The binding site on the archaeal DUF123 domain-containing protein posed a mixed chemical problem. Its helices and loops presented numerous arginines and lysines beside a phenylalanine and a tryptophan, so a partner had to accommodate both charged groups, which are costly to remove from water, and aromatic surface. All structures and binding outcomes described here were computed, and none was measured.

Target sequence: MTDRKLIPKKPGIYVLVLFLEKDKNLKIGSLGRIPFERGLYGYVGSARGPGGLRGRVSRHLSVETKVFWHIDYLLQDEDVEVTKVGFIVTKKDLECTLGEKLVKQGAQPTVQGFGSSDCTCETHLFRVKGVPLQSVQIHGKSLRVIELDKEHEKRI

Starting minibinder, 79 residues: MKEFTKEEIKKIKEEFIKKAKEYAKENNLEINLFFYEEDGELGQVADIREPGPEYEKDPEEAEKEIQKMFEEILEKYSQ

Modelled complex:
């Protein structure tokens, strides 16, 4: 399996695409219990540390179950599957810009305060049904979209 | 690219976890460590924050120090 090798060990921003298989009411840390509808979600993040985008995505795909960030409450749920990642290599702090571009392509912000406690934007979580991720551009760079293999054993 | 044995990987993880936790304690940080293995390469990602669930950002200086510790341990086992 080599899908993650297509993700460079360079700094960048990304959208992690999740499919939630059914409606759920989940506790999201200090945000409390949040109702989620079945469907596709996009979580926007950045990776500027060592290991870059590949390291950060590998962390999100880890089978380890310790919850630390808001996104981990979703990633730990048995009805959530990560299906793809879109990324742009950049050293610039463009997470909120990526969120804005997603909204322009039809994404809908959801769960205020999700993943954004020290950002100016309201949320890093979006509903993304029907959003053409490949059409998202920031400063002339298009998101590179990698379909992630359904390695269900890694979530077990 | 150095391929580590399973026993070497275990020792690397144990030594790194100990040092990283000591660093976090000395600096009043919460830390969570993740490892990934890819084609014989061992990598790590540290989640680091100030205490409190409202902080969703890694302190950049701490992240660099933790990675430096990891790289030094990897180098030790590569000799």

In the starting model, two binder strands lay across the site. Binder Asp47 formed salt bridges with target Arg56 and Arg59, and joined binder Arg49 against target Phe68 and Trp69. In each round, a script made replacements in the parent sequence, meaning the best binder so far.

## Round 1

R49V, E54I and E63I were together predicted to be harmful. No reliable pose emerged, leaving the new contacts unknown. Binder Arg49 had hydrogen-bonded to the backbone of target Phe68, which a valine side chain cannot do, although the accompanying replacements may also have contributed.

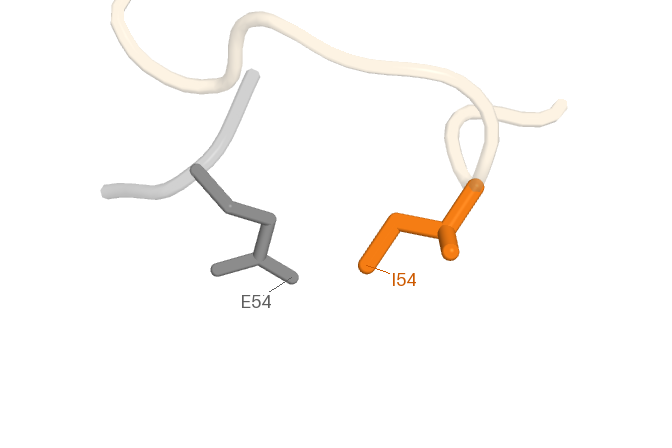
E54I overlaid on the parent pose, with the old side chain gray and the new orange; target residues, blue in close-ups, were too distant to draw. In every panel, a dashed line is a polar contact in that particular model; some don't hold up in repeat predictions, and the text doesn't count them.

## Round 2

Predicted affinity fell with I31E, F34R and D47L, and the variant could not be placed with confidence. Leucine could not reproduce the salt bridges of binder Asp47, while arginine introduced positive charge where binder Phe34 had rested against target Arg59. Either could have been costly.

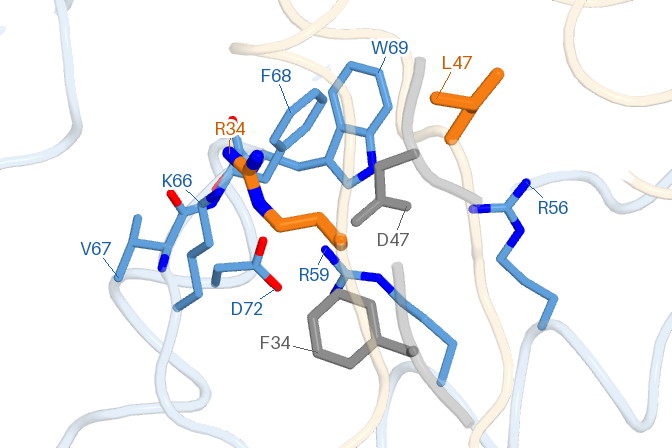
D47L and F34R overlaid on the parent pose, with target Arg56, Arg59, Phe68 and Trp69.

## Round 3

The pair I31V and Y55E was expected to reduce affinity. Binder Ile31 had only grazed target Phe68, as binder Tyr55 had target Trp69 and Ser117. These marginal contacts did not explain the result, and the new pose was uncertain.

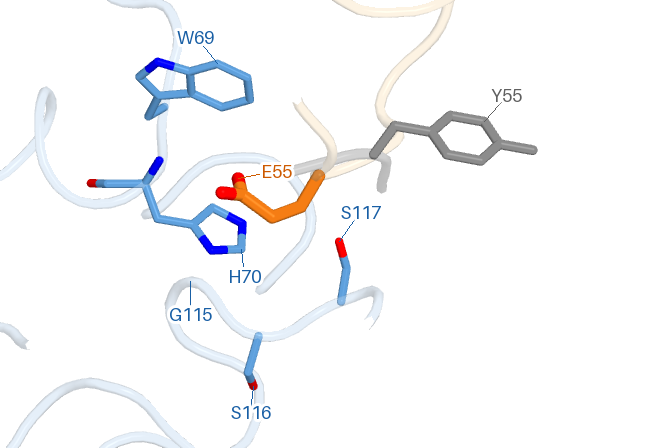
Y55E overlaid on the parent pose, with target Trp69, His70 and Ser117.

## Round 4

Combining F34H, V45W, D47F and R49M lowered predicted affinity and left the binding mode unresolved. Binder Val45 had fitted against target Gly55 and Arg59, where tryptophan may have been too large. The same strand also lost the charged groups of binder Asp47 and Arg49.

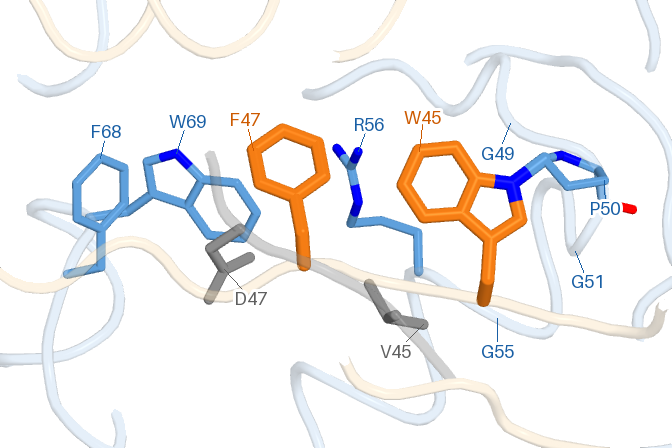
D47F and V45W, with target Gly55, Arg56, Phe68 and Trp69.

## Round 5

I48T, R49A and K57A were predicted to be harmful. Binder Arg49 had covered target Phe68 and Trp69, and binder Lys57 had touched target Asp118. Alanines were probably too short to keep those contacts, though no dependable pose was available to check this.

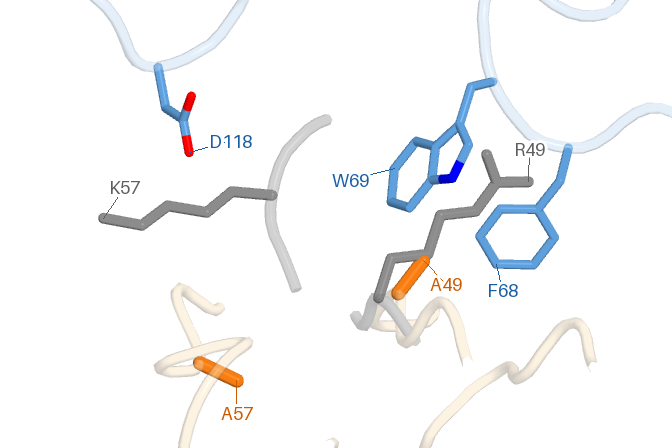
R49A and K57A overlaid on the parent pose, with target Phe68, Trp69 and Asp118.

## Round 6

With E54Q, K57R and Q67E, predicted affinity fell, so the starting design remained the parent sequence. Binder Lys57 had met target Asp118, and binder Gln67, on the second helix, had met target Pro50. The replacements changed size little, and the uncertain pose offered no explanation.

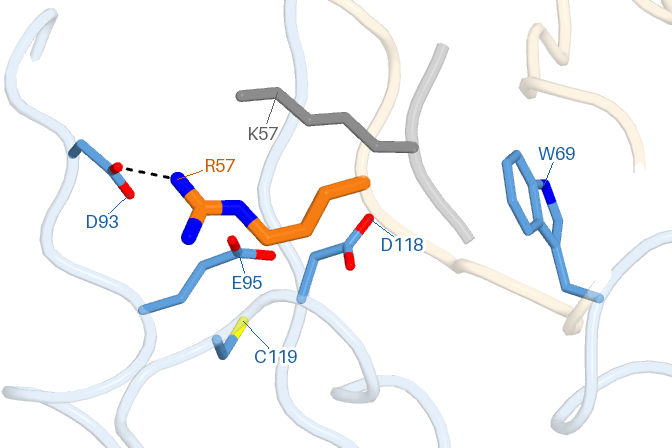
K57R, with target Trp69, Asp93, Glu95 and Asp118.

## Round 7

E38D, D58E and E63Q were expected to enhance affinity and were carried forward. On the binder's first strand, the shorter Asp38 kept the salt bridge to target Arg54, left target Lys5 and added a bridge to target Lys9. Binder Glu58 preserved the contacts with target Arg56 and Trp69, while binder Gln63 only brushed target Pro50. The added charge pairing was a plausible cause, but was not tested alone.

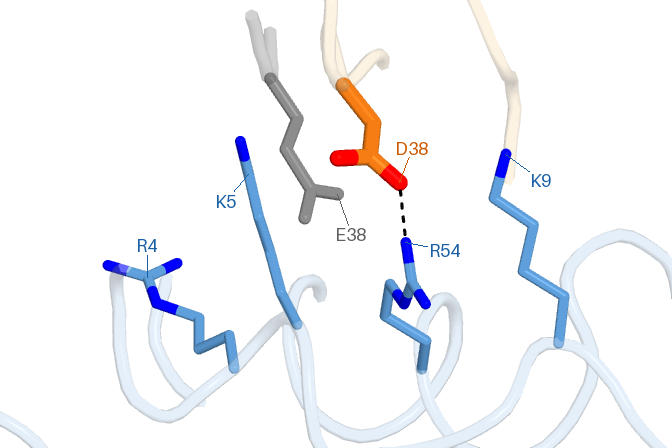
E38D, with target Arg4, Lys5, Lys9 and Arg54.

## Round 8

Predicted affinity declined after R49T and E56N, and no trustworthy pose was found. Binder Arg49 and the loop residue Glu56 had hydrogen-bonded to the target backbone at Phe68 and His70, respectively. The replacements remained polar but may have lacked the necessary reach.

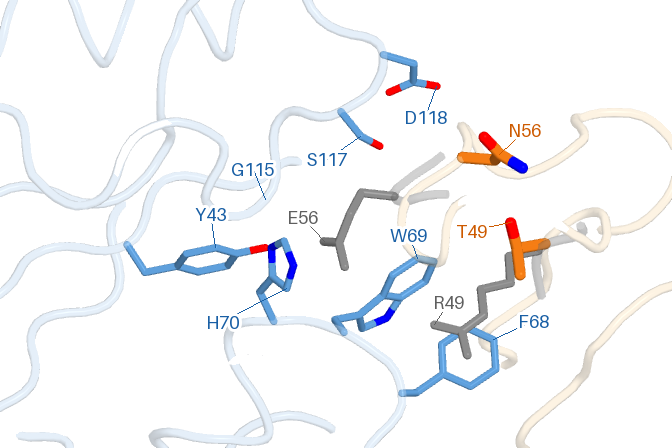
E56N and R49T, with target Phe68, Trp69, His70 and Ser117.

## Round 9

The loop replacements E54Q, E56L and E58F were predicted to be harmless, but offered no gain and were not kept. Binder Gln54 lost a hydrogen bond to target Ser30, and binder Leu56 lost those to target His70 and Ser117. Binder Phe58 lay against target Arg48 instead of bridging to target Arg56. Binder Asp47 regained a salt bridge to that arginine, perhaps compensating.

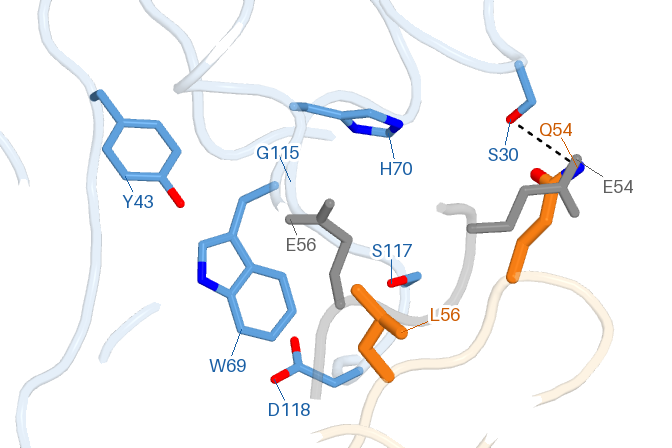
E56L and E54Q, with target Ser30, His70, Ser117 and Asp118.

## Round 10

F34Q with D47N was expected to reduce affinity greatly, and the complex was not modelled reliably. Asparagine resembled binder Asp47 in shape but lacked the charge that had paired with target Arg59. Since the binder's Phe34 ring, lying on target Ser58, Arg59 and Ser62, was also removed, charge loss remained only a likely contributor.

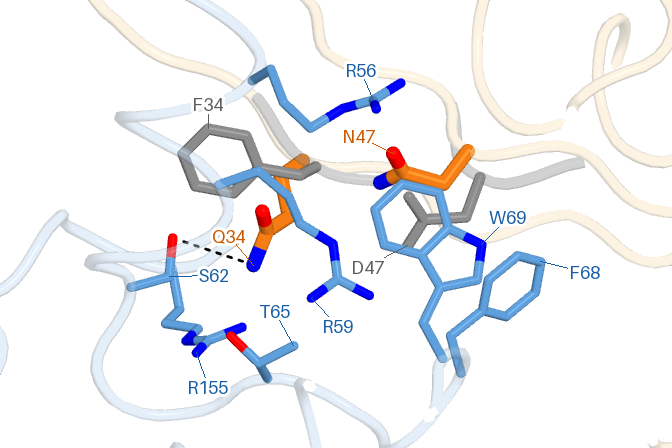
F34Q and D47N, with target Arg56, Arg59, Ser62 and Trp69.

## Round 11

Predicted affinity fell sharply with E30K, F34N, D39N and R49K. Binder Glu30 and Arg49 had both touched target Phe68, and binder Asp39 had paired with target Lys5. The new contacts were undetermined, but a less negative binder plausibly suited this basic surface poorly.

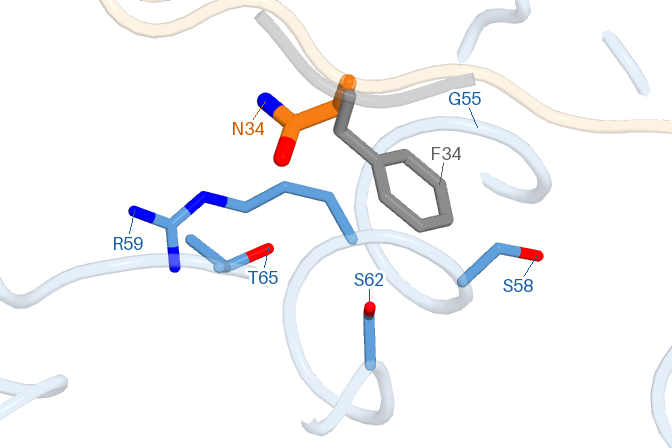
F34N overlaid on the parent pose, with target Ser58, Arg59 and Ser62.

## Round 12

F34S, E37L, G43E and Y55E were predicted to be helpful and entered the parent sequence. Previously unengaged strand positions now reached the target: binder Leu37 met target Ile156, and binder Glu43 took over from Glu41 in pairing with target Lys9. Binder Glu55 hydrogen-bonded to target His70 and, through its backbone, to target Ser117. Binder Ser34 made only glancing contact.

The ring at binder position 34 was therefore dispensable in this setting. Y55E had also appeared in the unfavorable third round, so its effect may have depended on context or been outweighed here.

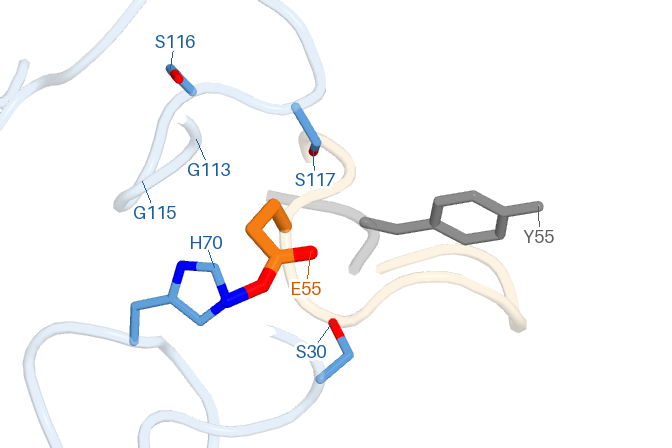
Y55E, with target Ser30, His70 and Ser117.

## Round 13

Predicted affinity rose with I31V and P59N, and both were retained. Binder Val31 skimmed target Phe68 as isoleucine had, and binder position 59 made no steady contact before or after. Elsewhere, binder Lys57 gained a salt bridge to target Asp118, and binder Glu60 reached target Arg48. Removing the rigid proline may have let the loop settle differently.

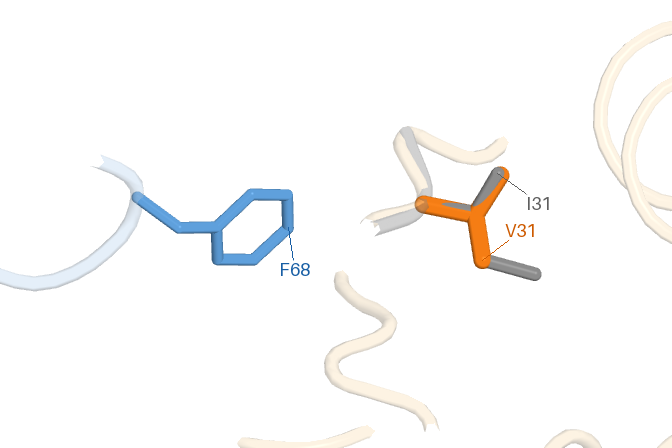
I31V, with target Phe68.

## Round 14

L33I, P53D and I73L were expected to enhance affinity and were adopted. Binder positions 33 and 73 stayed out of contact, while binder Asp53 lost the proline's backbone hydrogen bond to target Ser30. Binder Glu54 now bonded to that serine's backbone and lay against target Gly29, binder Glu56 left target His70 and Gly115, and binder Ser34 hydrogen-bonded to target Thr65. The benefit thus seemed indirect, possibly arising from a rearranged loop.

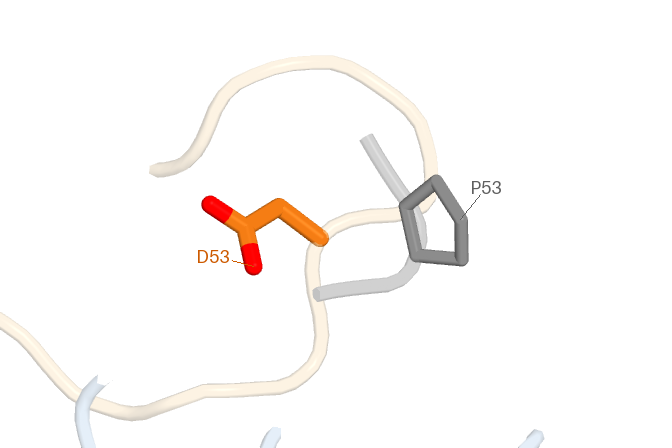
P53D, with the old binder overlaid on the new pose and no target residue near enough to draw.

## Round 15

K6E and K21E left predicted affinity essentially unchanged and were set aside. Neither position, both on the binder's first helix, contacted the target before or after, suggesting that distant negative charge added little. Contacts with target Thr65 and Ile156 disappeared elsewhere without evident cost.

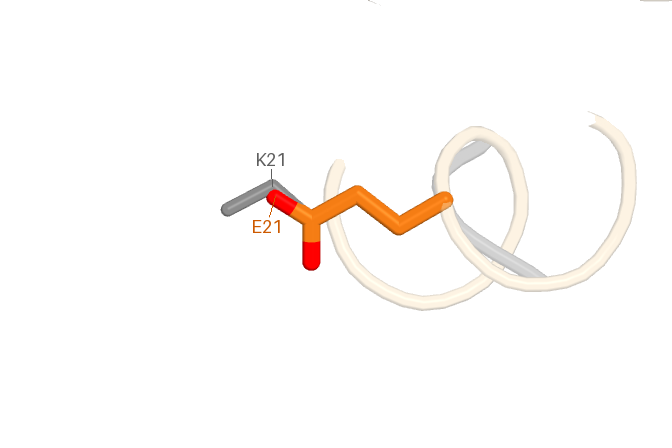
K21E, with no target residue near enough to draw.

## Round 16

E30A and D47K were predicted to be very harmful, and no credible pose resulted. Binder Asp47 had bridged target Arg56 and Arg59 and hydrogen-bonded to target Trp69, so lysine probably exchanged attraction for repulsion. Shortening binder Glu30, which had lain against target Phe68, may have added to the loss.

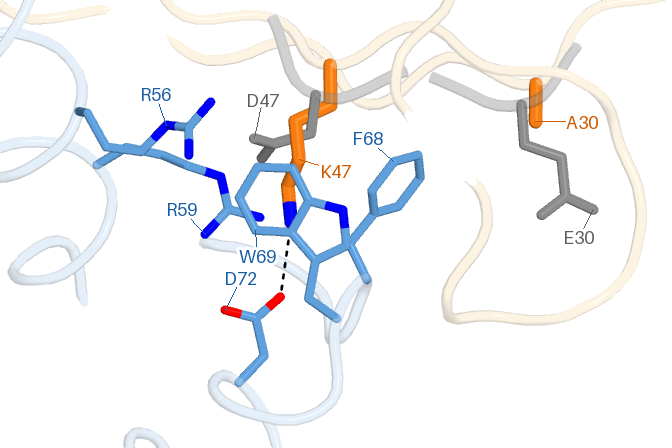
D47K and E30A, with target Arg56, Arg59, Phe68 and Trp69.

## Round 17

A steep fall in predicted affinity followed L42Q and A46E. Binder Leu42 and Ala46 had scarcely reached target Ile156 and Arg56, respectively, and the new pose was doubtful, so contacts explained little. Polar side chains on this second strand might have disturbed the binder's own fold.

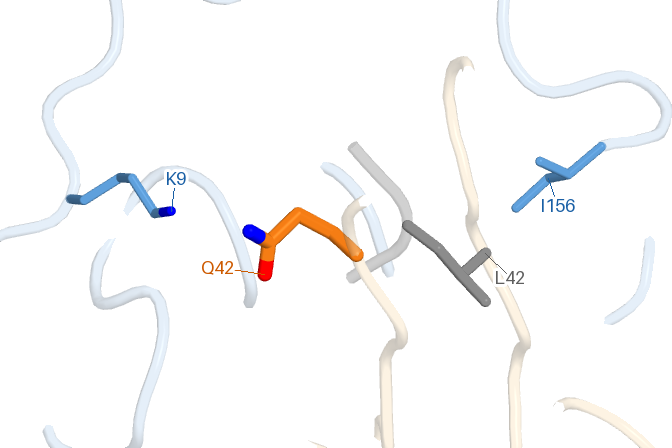
L42Q overlaid on the parent pose, with target Lys9 and Ile156.

## Round 18

V45A, R49K and E60Q were expected to reduce affinity substantially. Binder Lys49 kept the arginine's contacts with target Phe68 and Trp69, but binder Ala45 no longer reached target Gly55, and neutral binder Gln60 lost the salt bridge to target Arg48. Binder Glu58 also lost its bridge to target Arg56. New hydrogen bonds from the binder loop apparently did not offset these losses.

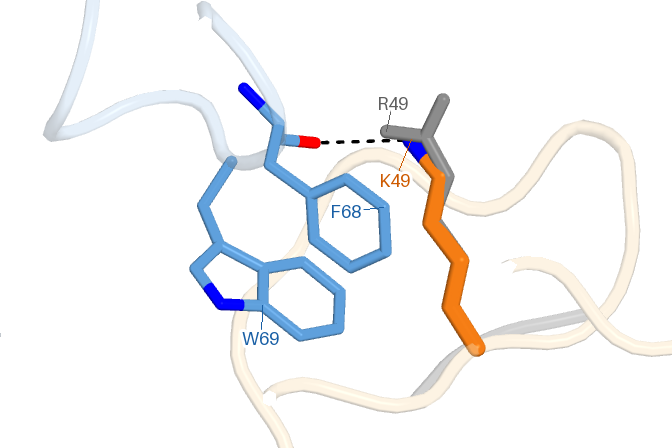
R49K, with target Phe68 and Trp69.

## Round 19

Predicted affinity dropped markedly with N32W, S34W and E56L. Both tryptophans reached target Lys66, but the hydrogen bond from binder Ser34 to target Thr65 was gone. Binder Leu56 still touched target Trp69, yet lacked the glutamate's hydrogen bond to target Tyr43 and salt bridge to target Arg56. Binder Asp47 also lost its bridge to that arginine. Added bulk seemed a poor substitute for polar pairing.

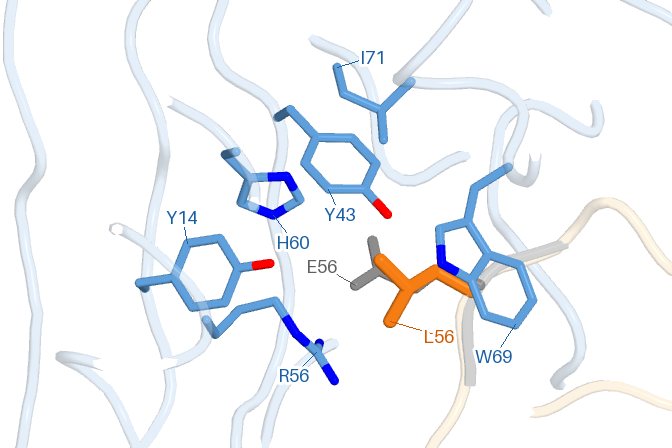
E56L, with target Tyr43, Arg56 and Trp69.

## The resulting design

The best design came from round 14 and was predicted to bind far better than the start. It carried I31V, L33I, F34S, E37L, E38D, G43E, P53D, Y55E, D58E, P59N, E63Q and I73L.

Final sequence: MKEFTKEEIKKIKEEFIKKAKEYAKENNLEVNISFYLDDGELEQVADIREPGDEEEKENEEAQKEIQKMFEELLEKYSQ

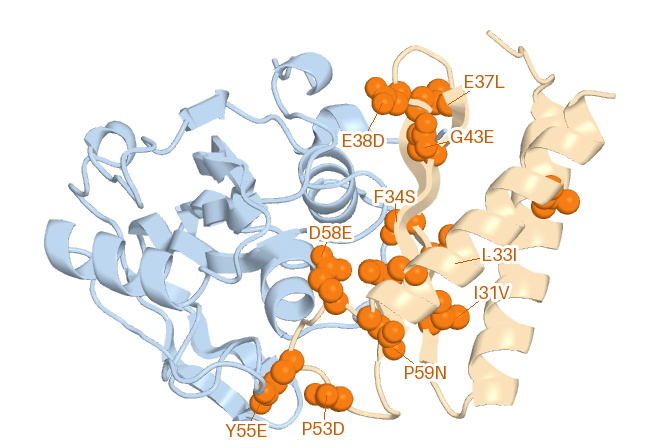
The final complex, with the target pale blue, the binder pale orange and side chains differing from the start as orange spheres.

Because replacements were always combined, preferences at single positions remained inferences. The predictions favored acidic side chains placed directly against the target's basic residues. Binder Asp47 was central, pairing with target Arg56 and Arg59, and every variant lacking it fared worse. Around it, binder Asp38, Asp39 and Glu43 served the patch of target Lys5, Lys9 and Arg54, while binder Glu56, Glu58 and Glu60 served target Arg56 and Arg48. Binder Glu54 and Glu55 supplied hydrogen bonds, although an earlier version of this loop had tolerated losing several acids.

The predictions also favored a long side chain such as binder Arg49 over target Phe68 and Trp69, a compact hydrophobic one such as binder Val45 against target Gly55, and nonpolar residues at binder positions 42 and 46. A small serine sufficed at binder position 34. They disfavored combinations that neutralized or reversed the charge at binder position 47, shortened position 49, or introduced bulky aromatics along the contacting strands.